Substitutions in a nanobody against the Candida glabrata GCN5 bromodomain

The target is the bromodomain of histone acetyltransferase GCN5 from Candida glabrata.

Target sequence: PKRGPHYAAIQNILVELQNHAAAWPFLRPVNKEEVPDYYEFIKEPMDLSTMELKLENNKYEKMEEFIYDARLVCNNCRLYNGENTSYYKYANRLEKFFNNKVKEI

Starting nanobody, numbered sequentially: QVQLVESGGGMVQPGGSLRLSCAASGFTLSRHPISWVRRAPGKGPEWVSTIDQILDEINYADSVKGRFTISRDNAKNTLYLQMNSLKPEDTALYYCAAALSYGAPEHWGQGTQVTVSS

Predicted complex (target, then binder):
Amino acid sequence: PKRGPHYAAIQNILVELQNHAAAWPFLRPVNKEEVPDYYEFIKEPMDLSTMELKLENNKYEKMEEFIYDARLVCNNCRLYNGENTSYYKYANRLEKFFNNKVKEI
Amino acid sequence: QVQLVESGGGMVQPGGSLRLSCAASGFTLSRHPISWVRRAPGKGPEWVSTIDQILDEINYADSVKGRFTISRDNAKNTLYLQMNSLKPEDTALYYCAAALSYGAPEHWGQGTQVTVSS
Repeated sequence: PKRGPHYAAIQNILVELQNHAAAWPFLRPVNKEEVPDYYEFIKEPMDLSTMELKLENNKYEKMEEFIYDARLVCNNCRLYNGENTSYYKYANRLEKFFNNKVKEI
Repeated sequence: QVQLVESGGGMVQPGGSLRLSCAASGFTLSRHPISWVRRAPGKGPEWVSTIDQILDEINYADSVKGRFTISRDNAKNTLYLQMNSLKPEDTALYYCAAALSYGAPEHWGQGTQVTVSS
């Protein structure tokens, strides 16, 4: 039942990420049945719902672990999608927002 | 439950105008890219226009530029397609389509028929 020392800060940032307009592609894991080759290209999949589960299971002992996962969401998107796609642009918007929130810690 | 319902189709003479509506429920229209797509008899789907309020982008297929205008009413959660200077080639079943999940098929309405008779 004990929460880690960063729980409140991470929860606040995560909620703000989830509510960001550019977050909609990243709210849930990519569906393997709909995108069969995704998990061949992306070796460390991550999404905002998985991050929420990790937070609630006390998997973020250090802030750096949370930051790693947040960047993984955006980096995976840019790795899989070409830079002219809307998804690439959503990832850029979301990560810019995230960088600003991290500065406020 | 996600639902898209198109309306406003009908028969019109060449050169005429129609305004299509797409009522969305189960999601907030302004938080996702939304498109008009059409399917002419015997042909596959043809993208017509997309509005993306997240990126502040509106795009049109070359075949409709200058004649069609996509718009929305966020208070009514409704997408519109104003179609002017209609041609027989615009005859098709018109759908609105929304991407609500990354890597998943778009949600589509049932479509509304536009017929431009010569």

All structures are predicted, and the changes in binding are computed from them rather than measured.

1. Y102T replaces a CDR3 tyrosine that lies against target P25, V30, Y38 and Y87 and hydrogen-bonds to N81. The binder's predicted grip is thereby loosened. Threonine reaches only target P25, bonding to its backbone, and is probably too short to fill the site. The starting sequence remains the working design.

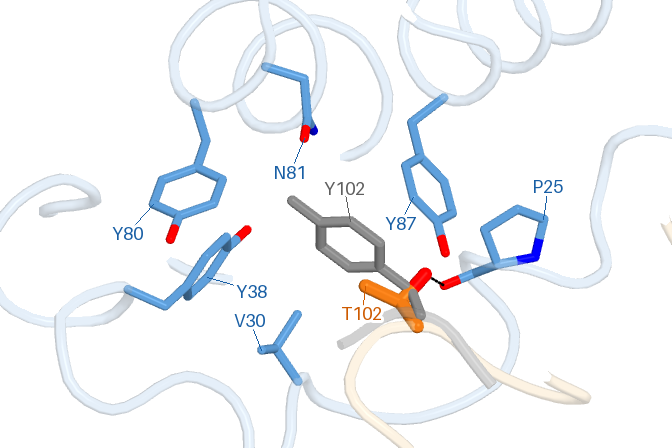
Y102T with target P25, V30, Y38, Y80, N81 and Y87, showing the old side chain in gray, the new one in orange and target residues in blue. Each close-up shows one of several predicted models, with close polar atoms joined by dashes; the text goes by what most predictions agree on, which may be fewer bonds.

2. D52L changes a CDR2 aspartate that rests against target Y90 and hydrogen-bonds to it. The mutant is expected to lose much of its affinity. It cannot be placed reliably on the target, so its contacts are unknown, but leucine's inability to make that bond is a plausible cause.

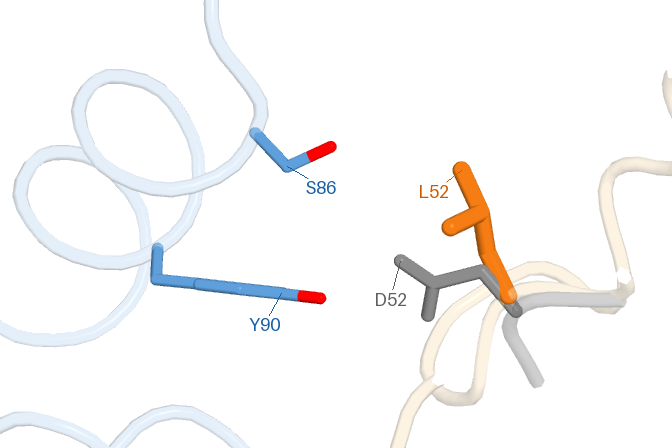
D52L, laid onto the earlier design's pose, with target S86 and Y90.

3. R31Y alters a CDR1 arginine that hydrogen-bonds to the backbone of target N19. For predicted binding, the substitution is strongly detrimental. No dependable binding geometry emerges; a rigid ring may be unable to reach the backbone as the long, flexible arginine does.

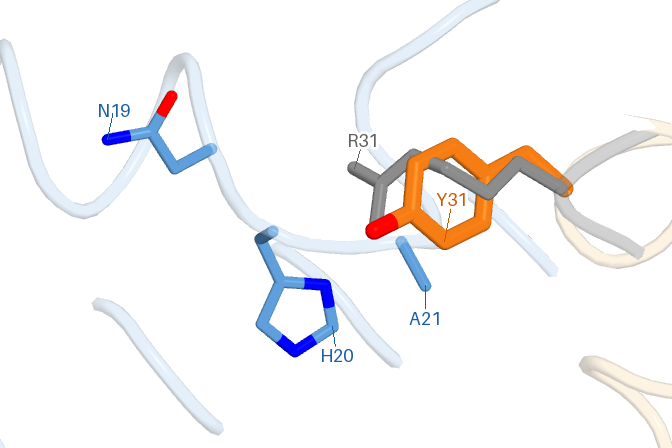
R31Y with target N19, H20 and A21.

4. P105N exchanges a CDR3 proline that sits against target E34. It renders the binder neither more nor less potent in the model. Asparagine only grazes E34, which suggests that the proline contact contributes little. The working design keeps P105.

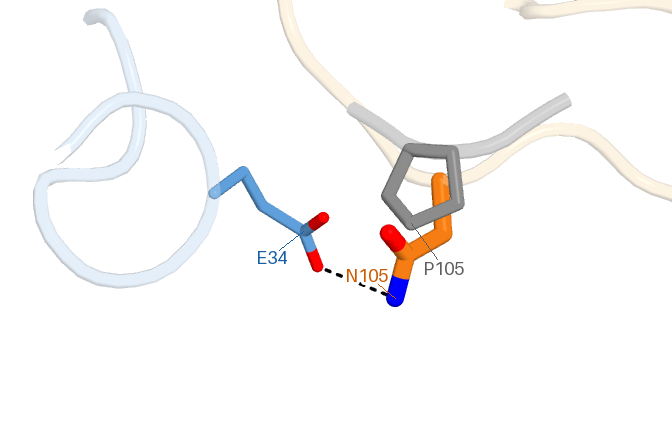
P105N with target E34.

5. The binder is altered by R31K + I34M + A99P + G103L. Beforehand, R31 bonds to the target N19 backbone, I34 has no persistent target contact, A99 in CDR3 meets target W24, and G103 skims target E34 and V35. The predicted grip is tightened, and this mutant becomes the working design. L103 now nestles among target V30, V35, Y38, Y80 and Y87, with a backbone hydrogen bond to Y87. K31 loses the N19 bond and only brushes target W24, P99 stays against W24, and M34 makes no lasting contact. Binder L55 and Y102 also gain contacts with target R93 and F26, respectively. Filling a hydrophobic pocket with leucine is a plausible benefit, but this mutant does not separate the substitutions.

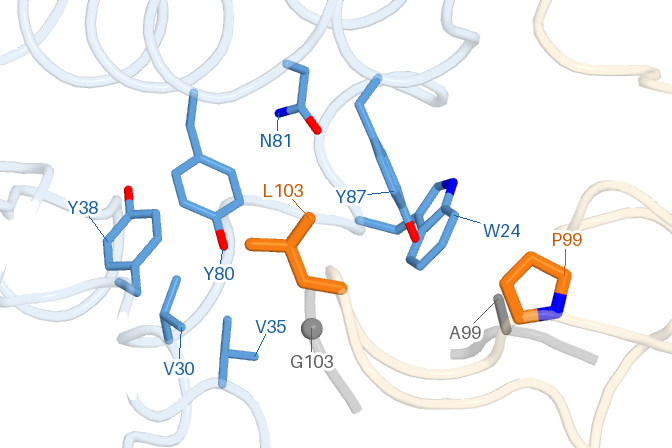
G103L and A99P with target W24, V30, V35, Y38, Y80, N81 and Y87.

6. K31R returns arginine to the position where lysine lightly touches target W24. The mutant is predicted to gain affinity and is carried forward. Arginine makes faint contacts with target N19, H20, A21 and W24, while binder L103 loses touch with target V30. These contacts do not clearly explain the gain, although arginine's reach and hydrogen-bond donors may suit the nearby backbone.

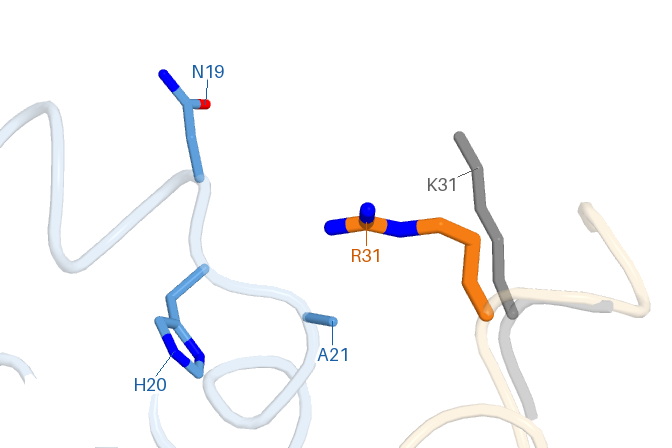
K31R with target N19, H20 and A21.

7. P99A restores alanine where proline lies against target W24. For modelled binding, the substitution is beneficial, and the working design now differs from the start by I34M + G103L. Alanine touches the same tryptophan, so the contacts offer no explanation; relief of proline's constraint on the CDR3 backbone is one possibility.

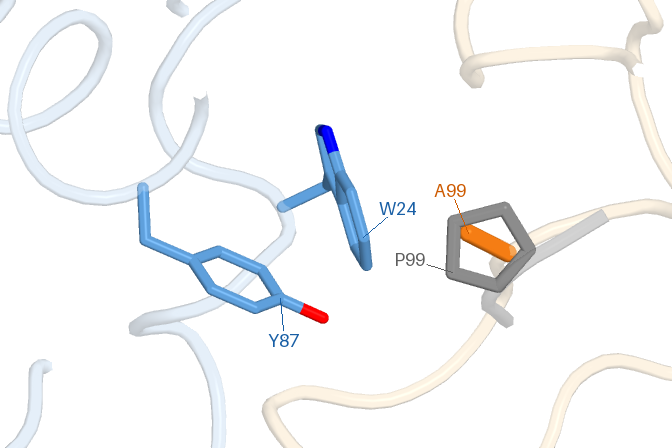
P99A with target W24 and Y87.

8. R31H + H32Y + P33I + D52H changes CDR1 and CDR2 together. In the working design, R31 again bonds to the target N19 backbone, H32 and P33 rest on target W24, and D52 bonds to target Y90. The combination renders the binder far less potent in the prediction and is not kept. The model finds no trustworthy placement. Mutants 2 and 3 make positions 52 and 31 suspects, but no single substitution can be blamed.

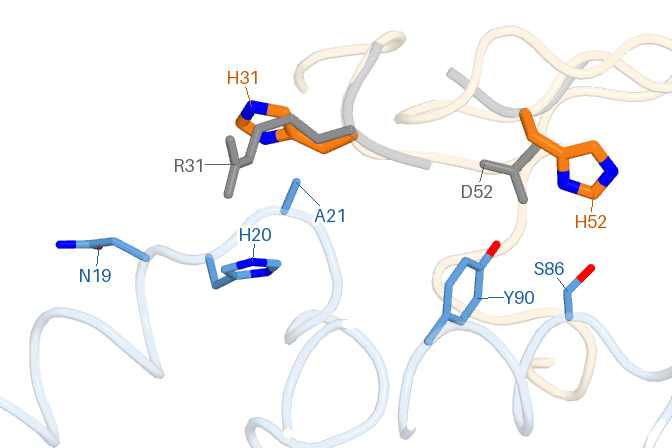
D52H and R31H, laid onto the earlier design's pose, with target N19, H20, A21, S86 and Y90.

9. The binder is altered by L103D, at the leucine surrounded by target V35, Y38, Y80 and Y87. Its computed grip is thereby greatly loosened. The mutant's position on the target is uncertain. Burying a carboxylate among valine and tyrosine side chains is probably costly, which supports a hydrophobic role for L103.

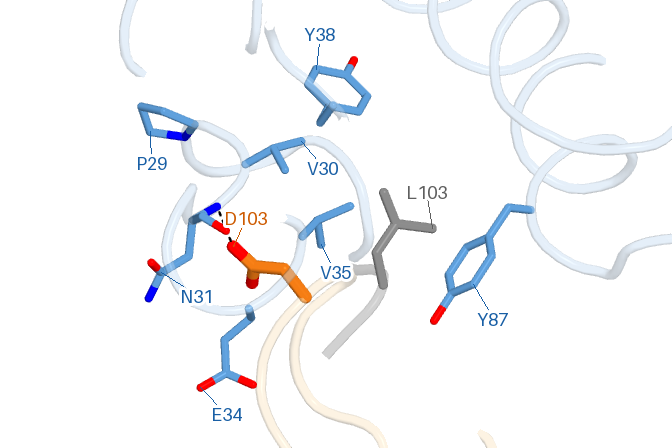
L103D with target P29, V30, N31, E34, V35, Y38 and Y87.

10. S101F enlarges a CDR3 serine that has only marginal contact with target W24 and Y87. The mutant is expected to keep about the affinity of the working design, and it is not adopted. Phenylalanine touches the same residues just as lightly, and binder Y102 loses contact with target F26. The added ring apparently finds no surface to bury.

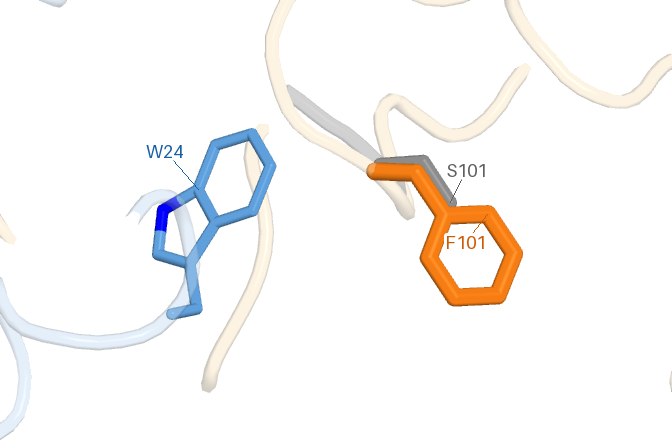
S101F with target W24.

11. S101K replaces the same serine, at the fringe of target W24 and Y87. For predicted binding, the substitution is beneficial, and it joins the working design. Lysine lies along target E34 and forms a salt bridge with it, while binder Y102 gives up contacts with target F26 and C77. Since phenylalanine's bulk brings no gain here, the charge pairing is the likely reason.

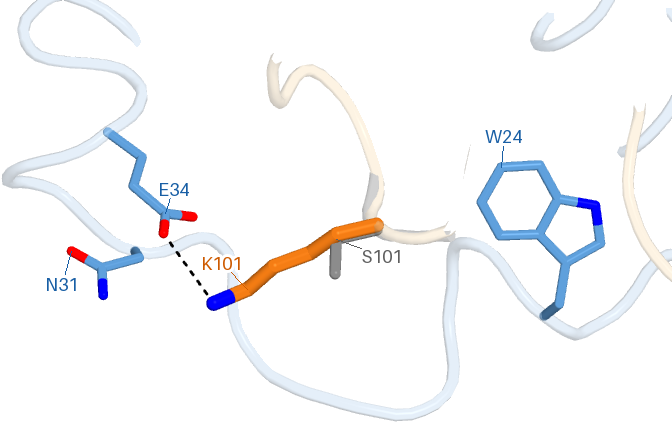
S101K with target W24, N31 and E34.

12. H32W enlarges the CDR1 histidine that leans on target W24. It renders the binder much less potent in the model. Tryptophan still meets W24, and binder L55 gains a backbone hydrogen bond with target R93, but binder A99 loses W24 and R31 loses its bond to target N19. The larger ring seems to crowd its neighbors out of place.

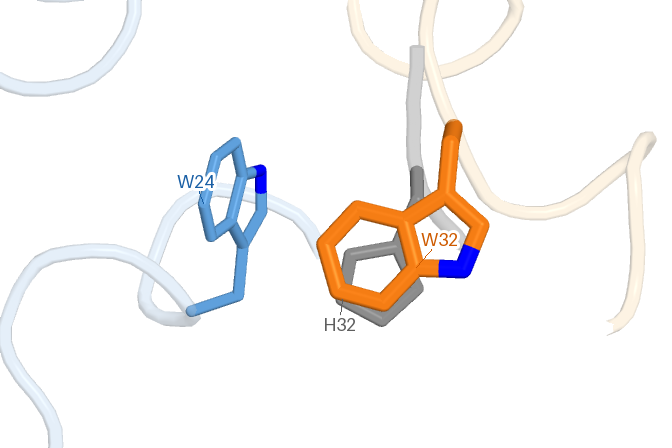
H32W with target W24.

13. The binder is altered by A99I, at the alanine beside target W24. Its predicted grip is thereby weakened. Isoleucine retains that contact, so the cause is not evident. Together with the proline result, this suggests that the position suits a small, simple side chain.

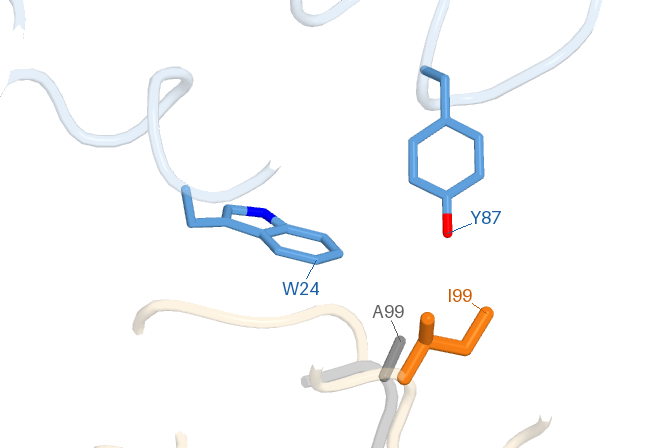
A99I with target W24 and Y87.

14. E57R reverses the charge of a CDR2 glutamate that forms a salt bridge with target K89. The mutant is predicted to lose a great deal of affinity. Arginine brings a positive charge close to K89, and the binder shifts: R31 loses its bond to target N19, D52 its packing against target Y90, and L55 its contact with K89. Repulsion probably unsettles the wider interface.

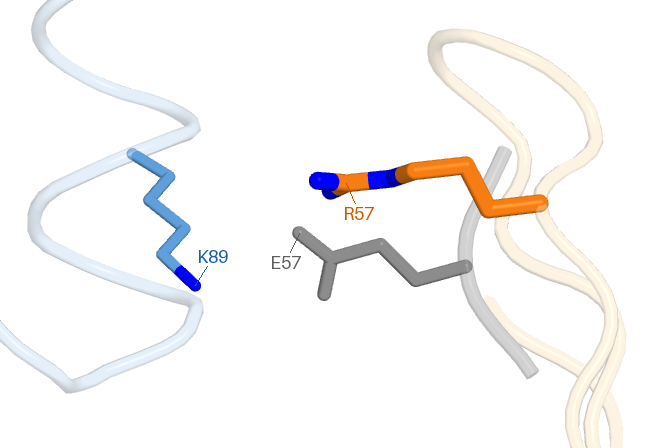
E57R with target K89.

15. Y102L replaces the tyrosine that now contacts target P25, V30 and Y87 and hydrogen-bonds to N81. For computed binding, the substitution is highly detrimental. Leucine fits against target P25, F26, V30 and Y87 but makes no bond to N81. Threonine also loses that bond, so the site appears to need tyrosine's reach and hydroxyl as well as hydrophobic contact.

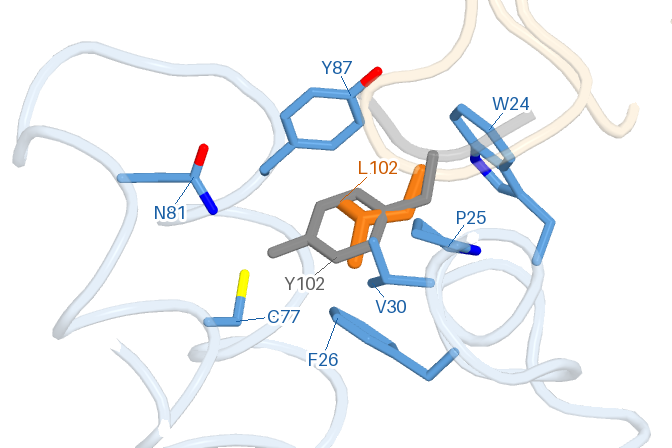
Y102L with target W24, P25, F26, V30, C77, N81 and Y87.

16. R31K + M34I + A99E + A104G alters the arginine bonded to target N19, a methionine without stable target contact, the alanine against target W24, and an alanine that grazes target E34. The set renders the binder less potent in the prediction and is not kept. K31 trades the N19 bond for a faint touch on W24, while E99 keeps W24 and adds a hydrogen bond to target Y87. Contacts at binder positions 34 and 104 are unchanged. Mutants 6 and 13 suggest costs at positions 31 and 99, though neither is isolated here.

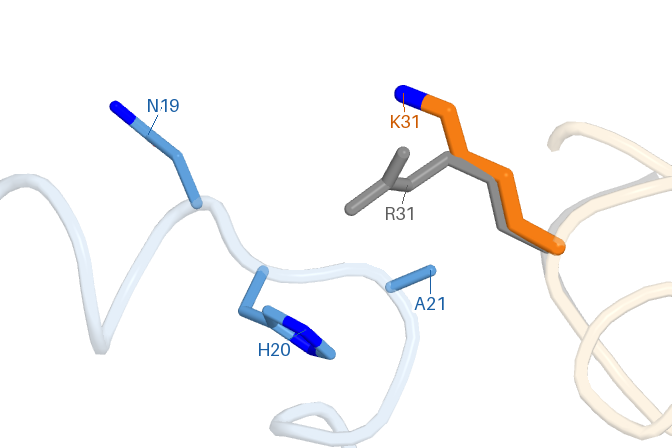
R31K with target N19, H20 and A21.

The best design overall is mutant 11, which carries I34M + S101K + G103L relative to the start. It is predicted to bind far better than the starting nanobody, and its interface is modelled with confidence.

Final sequence: QVQLVESGGGMVQPGGSLRLSCAASGFTLSRHPMSWVRRAPGKGPEWVSTIDQILDEINYADSVKGRFTISRDNAKNTLYLQMNSLKPEDTALYYCAAALKYLAPEHWGQGTQVTVSS

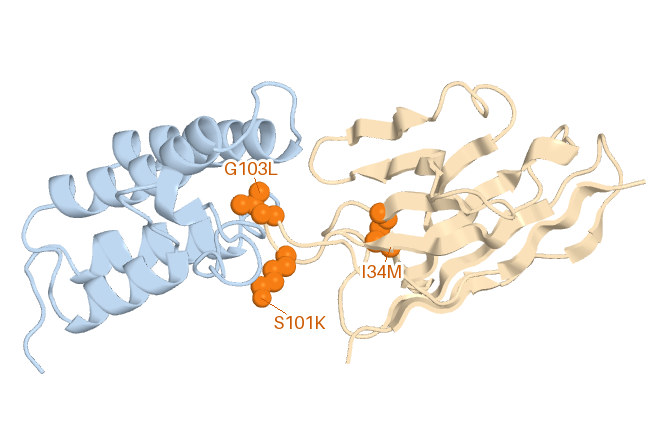
The final complex, with the target in pale blue, the binder in pale orange and the side chains of I34M, S101K and G103L as orange spheres.

The predictions favor a binder whose CDR3 fills the target's valine- and tyrosine-lined pocket. Binder position 102 is best served by tyrosine, which reaches target N81, and position 103 by a hydrophobic side chain such as leucine, set among target V35, Y38, Y80 and Y87. Complementary charges are favored nearby, with binder K101 facing target E34 and binder E57 facing target K89. In CDR2, D52 bonds to target Y90, and I54 and L55 cover the surrounding surface, although neither of those two is varied. Arginine is preferred at binder position 31 for the target N19 backbone, and the compact H32, P33 and A99 fit around target W24. Binder position 105 tolerates asparagine, and the separate contribution of M34 is unknown.

The predictions disfavor tryptophan at binder position 32, larger residues at 99, an acid at 103 and a positive charge at 57. They also disfavor giving up the hydrogen bonds of R31, D52 or Y102.